Antibody Fv designs against a Streptomyces DUF488 family protein

Target, a DUF488 family protein from Streptomyces (possibly a single domain of it): MNVRVRRVYEPSEPDDGVRVLVDRLWPRGLAKDAARVDEWPKALTPSTELRRWFHADEGSYEEFAERYEAELAGPAAAEALDGVRGLVREGPVTLLTASKTPERSHAAVLAGLLREGKSESRGKGKGKEKGKG

Starting Fv: VH: EVQLQESGPGLAKPSQTLSLTCSVTGSSRRINFWNWIRKFPGNKLEYMGYIGTLSSTGYNPSLKSQISITRDTSKNHYYLQLNSVTTEDTATYYCARLDLDRWYFDVWGTGTTVTVSS VL: DIVLTQSPASLPVSLGQRATISCRASKSVEYDGIDIIHWYQQKPGQPPKPLIYLASNLASGVPARFSGSGSGTDFTLNIHPVEEEDAATYYCQHDDAYIYTFGGGTKLEIK

Modelled complex:
Amino acid sequence: MNVRVRRVYEPSEPDDGVRVLVDRLWPRGLAKDAARVDEWPKALTPSTELRRWFHADEGSYEEFAERYEAELAGPAAAEALDGVRGLVREGPVTLLTASKTPERSHAAVLAGLLREGKSESRGKGKGKEKGKG
Amino acid sequence: EVQLQESGPGLAKPSQTLSLTCSVTGSSRRINFWNWIRKFPGNKLEYMGYIGTLSSTGYNPSLKSQISITRDTSKNHYYLQLNSVTTEDTATYYCARLDLDRWYFDVWGTGTTVTVSS
Amino acid sequence: DIVLTQSPASLPVSLGQRATISCRASKSVEYDGIDIIHWYQQKPGQPPKPLIYLASNLASGVPARFSGSGSGTDFTLNIHPVEEEDAATYYCQHDDAYIYTFGGGTKLEIK
């Protein structure tokens, strides 16, 4: 079972599985038919305000990740997140982003959540919530 | 080349479920987002929601408790259901395609008018 | 949520003159240096037709007498010279990844 992150401009690979674009807007200069994007869950993208905060203040990636995870707990994002979790249960998923540093992007935060989500959500009531902050 | 056509009941009664169909012909793109937008008397437009390639959906939060968008890919049909309608849901309903590169609605259906009244 | 306020609601104009329609956003519509504001024209009995995308770019088949400008929160649609077929309602629109928002519309009338 594999969730990985790749830059959307890189050629697709056969073992990518379901290819999920996680940018708010379609990447500039990307040919629609050549890109092989299978899903585009726009509700999973960071808010414009969060992006501006991060870019303007040079806040740490770790602070960004915490705030982004809080946004993903919201009702609109939670439904989309559960949908992608369903895809992950069925096979490989590759998250795609135009970010030049995908490994330290919102896509990497999301990949981490999807890997952990295999044990079901915290709704099982195993004590206090984990890793929030 | 791409054409969209809405169809619906024309009339509905309060508290019923409104069911509309968007029929798509001529589509050549693999990735499509099919959207529903409505225009009220008085000419205000309201975005309702979309359905995408793997049947993923996104809805206007103001409608989330009422709305459902589904598809039949074999017929290239896209369906809007709106539960528990009131007279405030009287509108002309459009389906529209999102232009992926430029992020606006590039193709619209001709619209179907629904009046909700007792 | 972003609210788009158009002015004026009704705009009477003489043939050959300039029509200027305003769209003001409650928050910046900028994303990565791009102002995400679009303009549509809608004539009675017809669906909306795209005119301008991303603030200032003409959509396919739109005459050069239409132009868009502005940035951040304040945008305008200009029509010069106004022709008879331009009588319509004009809408601005913004795309937030979760919600698409339309302005209230401006009805252009030929005097």

Binder residues are marked VH or VL, and unmarked residues belong to the target. Numbering is sequential along each chain and follows no antibody scheme. All structures and outcomes here were computed, and none was measured in a laboratory.

The site combined loops with neighbouring helices. In the starting model, VH covered the hydrophobic L25, W26 and W40, the basic K32 and the acidic D38 and E39. VL lay against L25 and a largely basic surface that included R24, K42, R51 and R52.

Trial 1. VH L54->R with VH D101->P made predicted binding much weaker. VH L54, in CDR-H2, had packed against D38 and E39 and hydrogen-bonded to E39 through its backbone, while VH D101, in CDR-H3, had formed a salt bridge with K32. The mutant could not be placed reliably on the target. Proline removed a charge and restricted the loop, but either mutation could have been responsible.

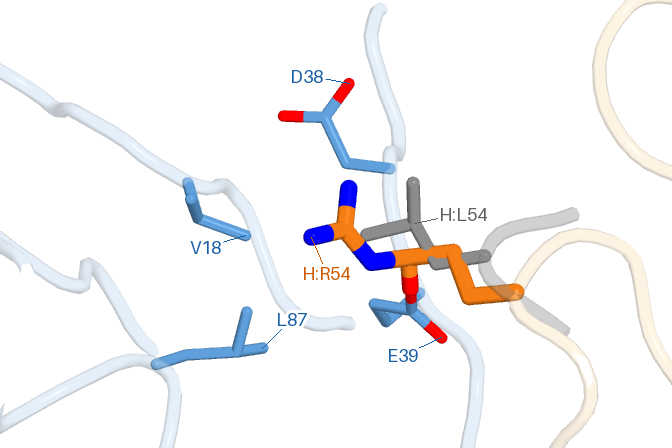
VH L54->R near target V18, D38, E39 and L87, with the old side chain gray, the new one orange and target residues blue. Each close-up shows one of several predicted models, with close polar atoms joined by dashes; the discussion ignores those that don't recur across predictions.

Trial 2. Carrying VH G58->Y and VL I34->V, the modelled complex appeared less stable than the starting one. VH G58, in CDR-H2, had made no consistent contact, and VL I34, in CDR-L1, had rested against R28. No dependable pose emerged to show whether the added ring or the shortened side chain was the problem.

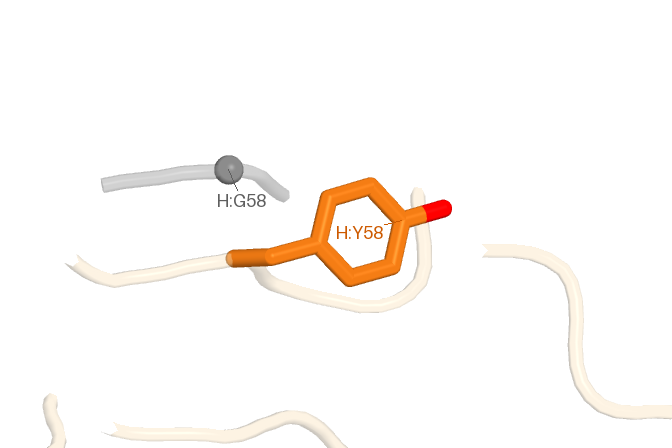
VH G58->Y, with no target residue close enough to be drawn.

Trial 3. Introducing VH L100->M and VL A97->V kept predicted affinity about the same. In CDR-H3, leucine had packed against W26, K32 and W40, and methionine retained only the tryptophans. In CDR-L3, valine lay against K42 and A43, whereas alanine had touched R24. VL Y31 gained packing on T48 and VH W103 lost R28, so gains and losses may have balanced. Neither mutation was kept.

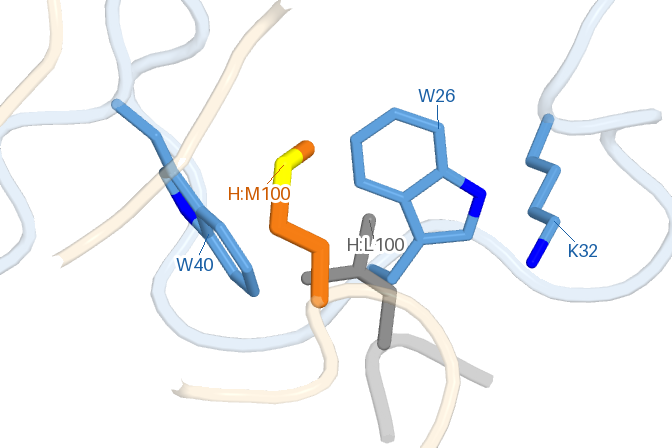
VH L100->M beside target W26, K32 and W40.

Trial 4. VL Y98->M gave a worse predicted binder. This CDR-L3 tyrosine had packed against A43, and with methionine the binding pose became uncertain. In the starting design, a flexible side chain was apparently a poor substitute for the rigid ring and its hydroxyl.

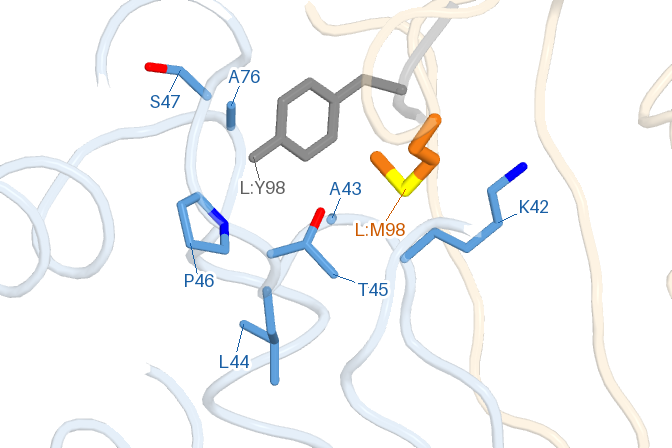
VL Y98->M near target K42, A43 and residues 44 to 47.

Trial 5. VH F33->W with VH L54->F made predicted binding weaker. VH F33, in CDR-H1, had packed against W40, and VH L54 against D38 and E39. Both replacements were bulkier and may have crowded the interface, though the model gave no trustworthy pose in which to check this.

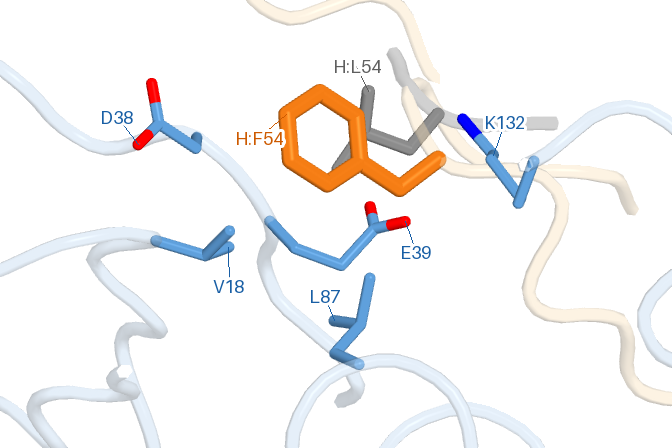
VH L54->F near target V18, D38 and E39.

Trial 6. Carrying VH L100->M alone, the modelled complex appeared far less stable than the starting one. Leucine had fitted against W26, K32 and W40, while methionine yielded no reliable pose. The same mutation had been tolerated alongside VL A97->V, so its effect seemed to depend on the rest of the binder. The contacts did not explain why.

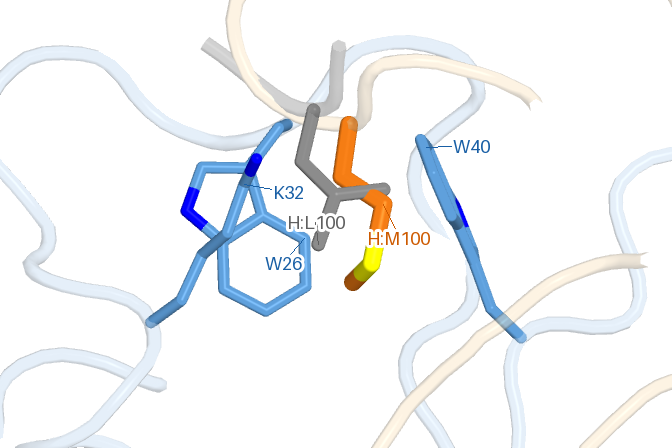
VH L100->M beside target W26, K32 and W40.

Trial 7. Introducing VH Y50->R and VH L54->R lowered predicted affinity. VH Y50, in CDR-H2, had only grazed W40 and K42, and VH L54 had lain against D38 and E39. The new pose was uncertain. Arginine at VH 50 may have been repelled by K42, and arginine at VH 54 again brought no evident benefit despite its acidic neighbours.

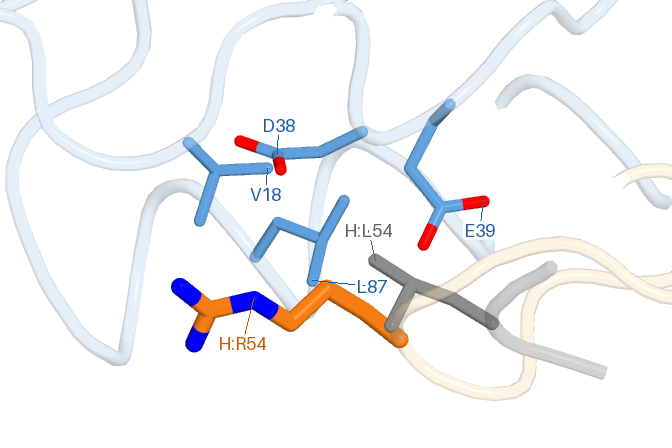
VH L54->R near target V18, D38, E39 and L87.

Trial 8. VH W103->Q gave a much better predicted binder. The CDR-H3 tryptophan had packed against L25, W26 and R28, whereas glutamine hydrogen-bonded to K42, and the pose shifted. VH D99 gained a salt bridge with K32, VH D101 packed against W26, and VL Y31 bonded to the backbone of P46. VL Y98 left A43, and VL Y100 lost its bond to K42. The large ring had probably kept the Fv from seating in this way, despite its own contacts. This became the best design so far and the parent of what followed.

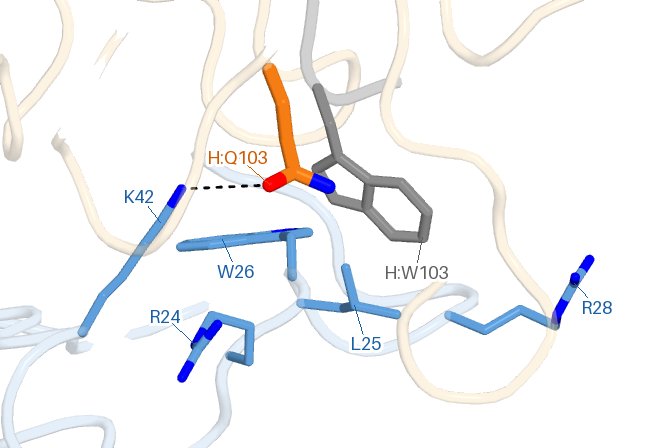
VH W103->Q among target R24, L25, W26, R28 and K42.

Trial 9. VL D32->N with VL Y98->S made predicted binding little different. In CDR-L1, asparagine replaced the salt bridge to R51 with a hydrogen bond and packing. VL Y98 had by now been bonding to the W40 backbone and packing against K42, which serine only brushed. VL E30 gained a backbone bond to T48, while the links from VH R30 to D38, VH Q103 to K42 and VL S28 to R52 disappeared. The contacts did not explain why these losses cost so little, and the pair was not kept.

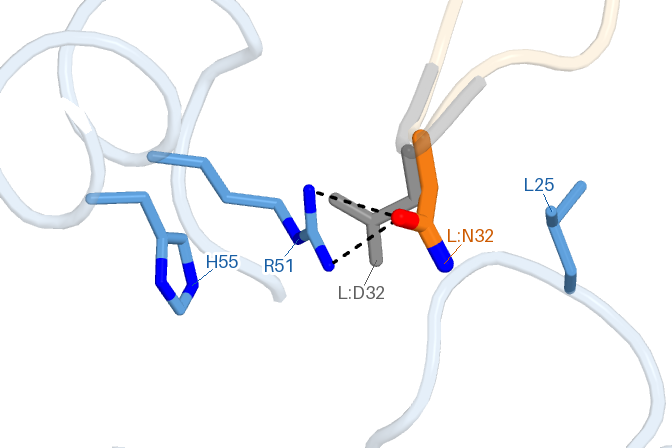
VL D32->N near target L25, R51 and H55.

Trial 10. Carrying VH F33->V and VL Y98->F, the modelled complex appeared less stable than that of the best design so far. Valine no longer reached W40. Phenylalanine still packed against K42 but, lacking the hydroxyl, lost the bond to the W40 backbone. Among other changes, VL D96 gained a bond to T48 and framework VH K64 lost a salt bridge with E79. Since trial 9 had tolerated losing the tyrosine, VH F33->V was the likelier cause, although it was not tested alone.

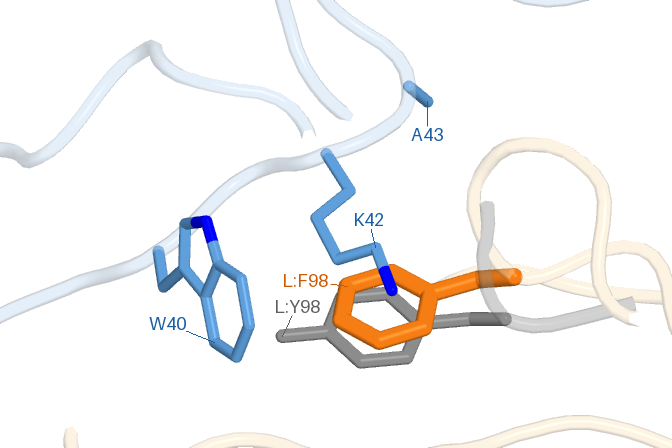
VL Y98->F beside target W40, K42 and A43.

Trial 11. Introducing VH L54->N and VL E30->Y sharply lowered predicted affinity. Asparagine bonded to the D38 backbone but gave up leucine's contacts with E39 and its packing on D38. In CDR-L1, tyrosine touched R52 through a backbone hydrogen bond in place of glutamate's salt bridge. The pose shifted and VH S56 lost its bond to E39, so both flanks of the interface had probably loosened.

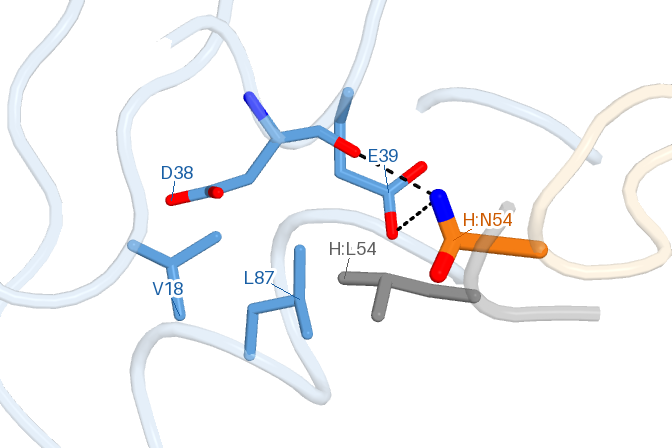
VH L54->N near target V18, D38, E39 and L87.

Trial 12. VH L54->P with VL I34->A gave a much worse predicted binder. Proline retained packing on E39 but lost D38 and, having no amide hydrogen, could not donate a backbone hydrogen bond. Alanine fell short of L25, which isoleucine had contacted in this parent. VH S56 again lost E39, and VL Y98 moved from W40 and K42 to A43. Reduced packing at either mutated position could have contributed.

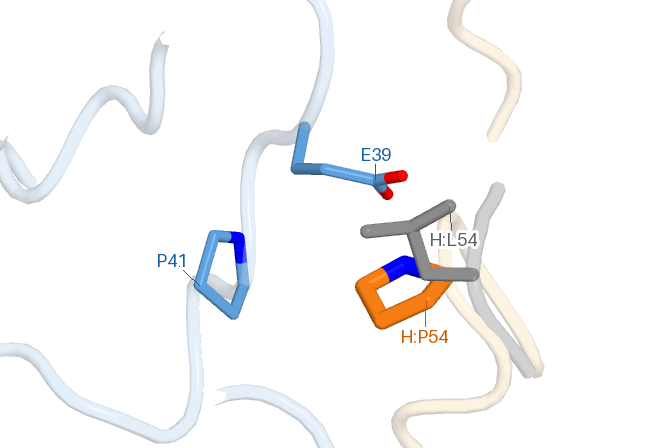
VH L54->P near target E39 and P41, with the old binder laid onto the new pose.

Trial 13. VL I36->W with VL A97->L made predicted binding much weaker. VL I36, in CDR-L1, had packed against L25, and VL A97 against R24 and K42. No credible pose was found. Both mutations added bulk at existing contacts, which suggested a lack of room at one or both.

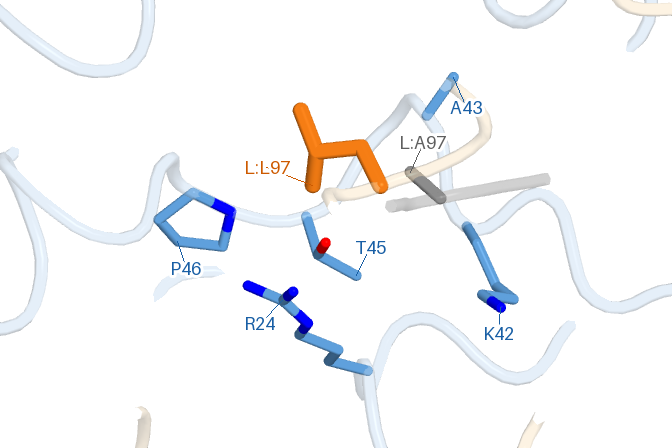
VL A97->L near target R24, K42, A43, T45 and P46.

Trial 14. Carrying VH G52->S and VH L100->M, the modelled complex appeared more stable than that of the best design so far. In CDR-H2, glycine had made no consistent contact, whereas serine hydrogen-bonded to E39. Methionine preserved leucine's packing against W26, K32 and W40. VH I31 gained packing on D38, and VH Q103 traded its K42 bond for packing on W40. A small hydroxyl beside a carboxylate was a plausible source of the gain, but serine was never tested alone. Both mutations were carried forward.

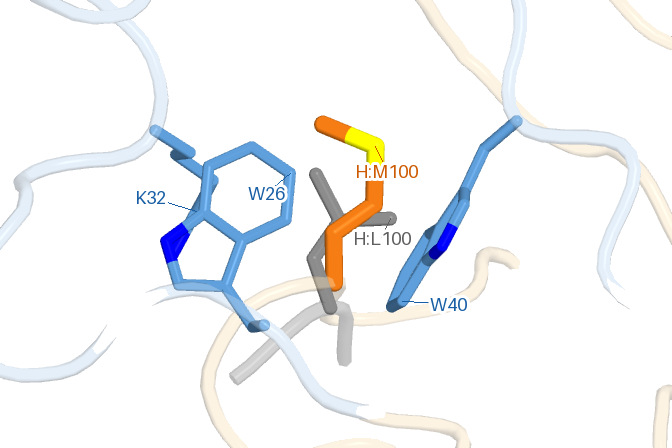
VH L100->M beside target W26, K32 and W40.

Trial 15. Introducing VH Q103->T sharply lowered predicted affinity. Glutamine had bonded to the W26 backbone and packed against W40, while threonine only skimmed L25 and K42. VH R30 also lost its packing on R36. Taken with trial 8, this suggested that shrinking the tryptophan was not enough and that the position needed a slender, polar side chain with some reach.

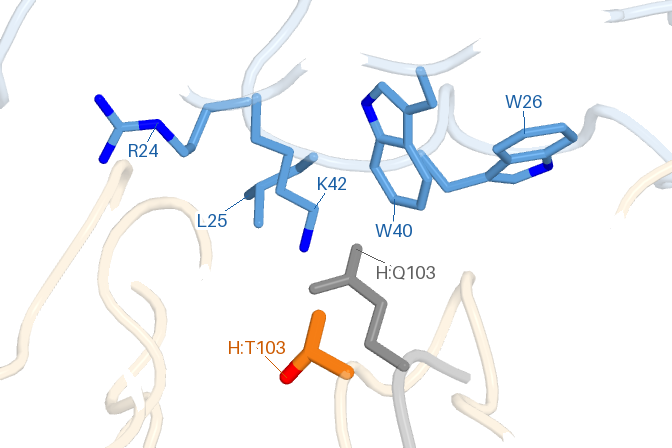
VH Q103->T among target R24, L25, W26, W40 and K42.

Trial 16. VL E30->Y with VL A97->D gave a much worse predicted binder. Tyrosine kept the backbone bond to R52 but lost the salt bridge. Aspartate abandoned alanine's packing on R24 and K42 and bonded to the side chain and backbone of T48. The pose shifted, adding bonds from VH T57 to E79 and VL Y31 to R51. It also broke those from VH S56 to E39 and VL S28 to R52, and moved VH Q103 from W40 to L25. The new bonds apparently did not make up for the old contacts.

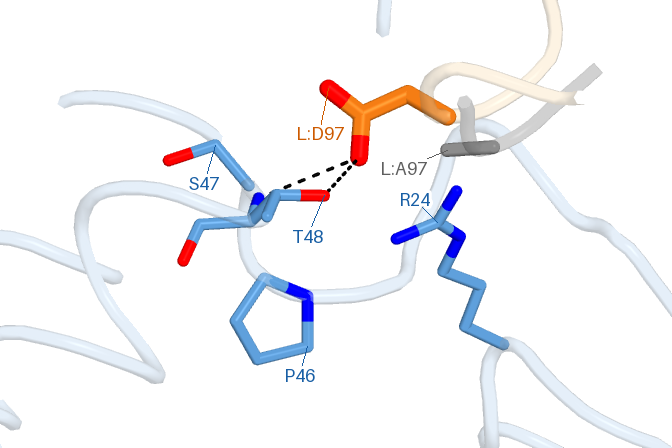
VL A97->D near target R24, P46, S47 and T48, with the old binder laid onto the new pose.

The best design overall came from trial 14 and carried VH G52->S, VH L100->M and VH W103->Q, with VL unchanged. Its interface was modelled with confidence, and its predicted binding was far stronger than the starting design's.

Final Fv: VH: EVQLQESGPGLAKPSQTLSLTCSVTGSSRRINFWNWIRKFPGNKLEYMGYISTLSSTGYNPSLKSQISITRDTSKNHYYLQLNSVTTEDTATYYCARLDMDRQYFDVWGTGTTVTVSS VL: DIVLTQSPASLPVSLGQRATISCRASKSVEYDGIDIIHWYQQKPGQPPKPLIYLASNLASGVPARFSGSGSGTDFTLNIHPVEEEDAATYYCQHDDAYIYTFGGGTKLEIK

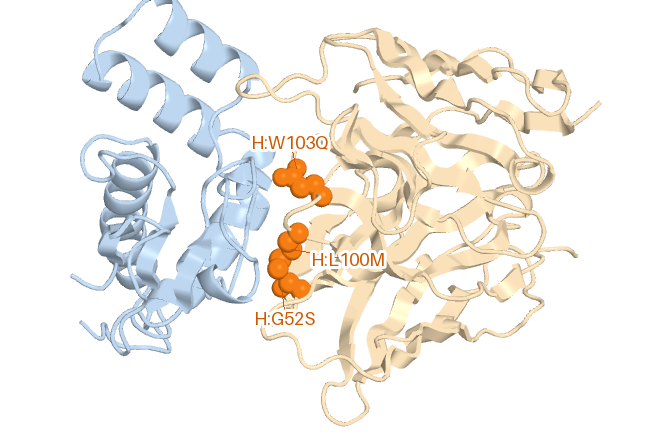
The whole final complex, with the target pale blue, the binder pale orange and the side chains that differ from the start as orange spheres.

The predictions favored covering W26 and W40 with phenylalanine at VH 33, an aliphatic side chain at VH 100 and glutamine at VH 103. VH 103 had the clearest evidence, since single mutations put glutamine well ahead of both tryptophan and threonine. Methionine at VH 100 was acceptable only in some backgrounds. Around D38 and E39, the favored arrangement was leucine at VH 54 between hydrogen-bonding serines at VH 52 and VH 56. Every design that replaced this leucine fared worse, although each carried a second mutation.

The basic residues were best matched by carboxylates: VH D99 and VH D101 for K32, VL E30 for R52, VL D95 for K42 and VL D96 for R24. Aspartate at VL 32 paired with R51, though a design with asparagine there did about as well. The predictions also favored keeping the isoleucines at VL 34 and VL 36 against L25, a small nonpolar residue at VL 97 and, less strictly, tyrosine at VL 98. They weighed against added bulk at close contacts, proline at VH 54 or VH 101, and giving up the R52 salt bridge, all on the evidence of paired mutations.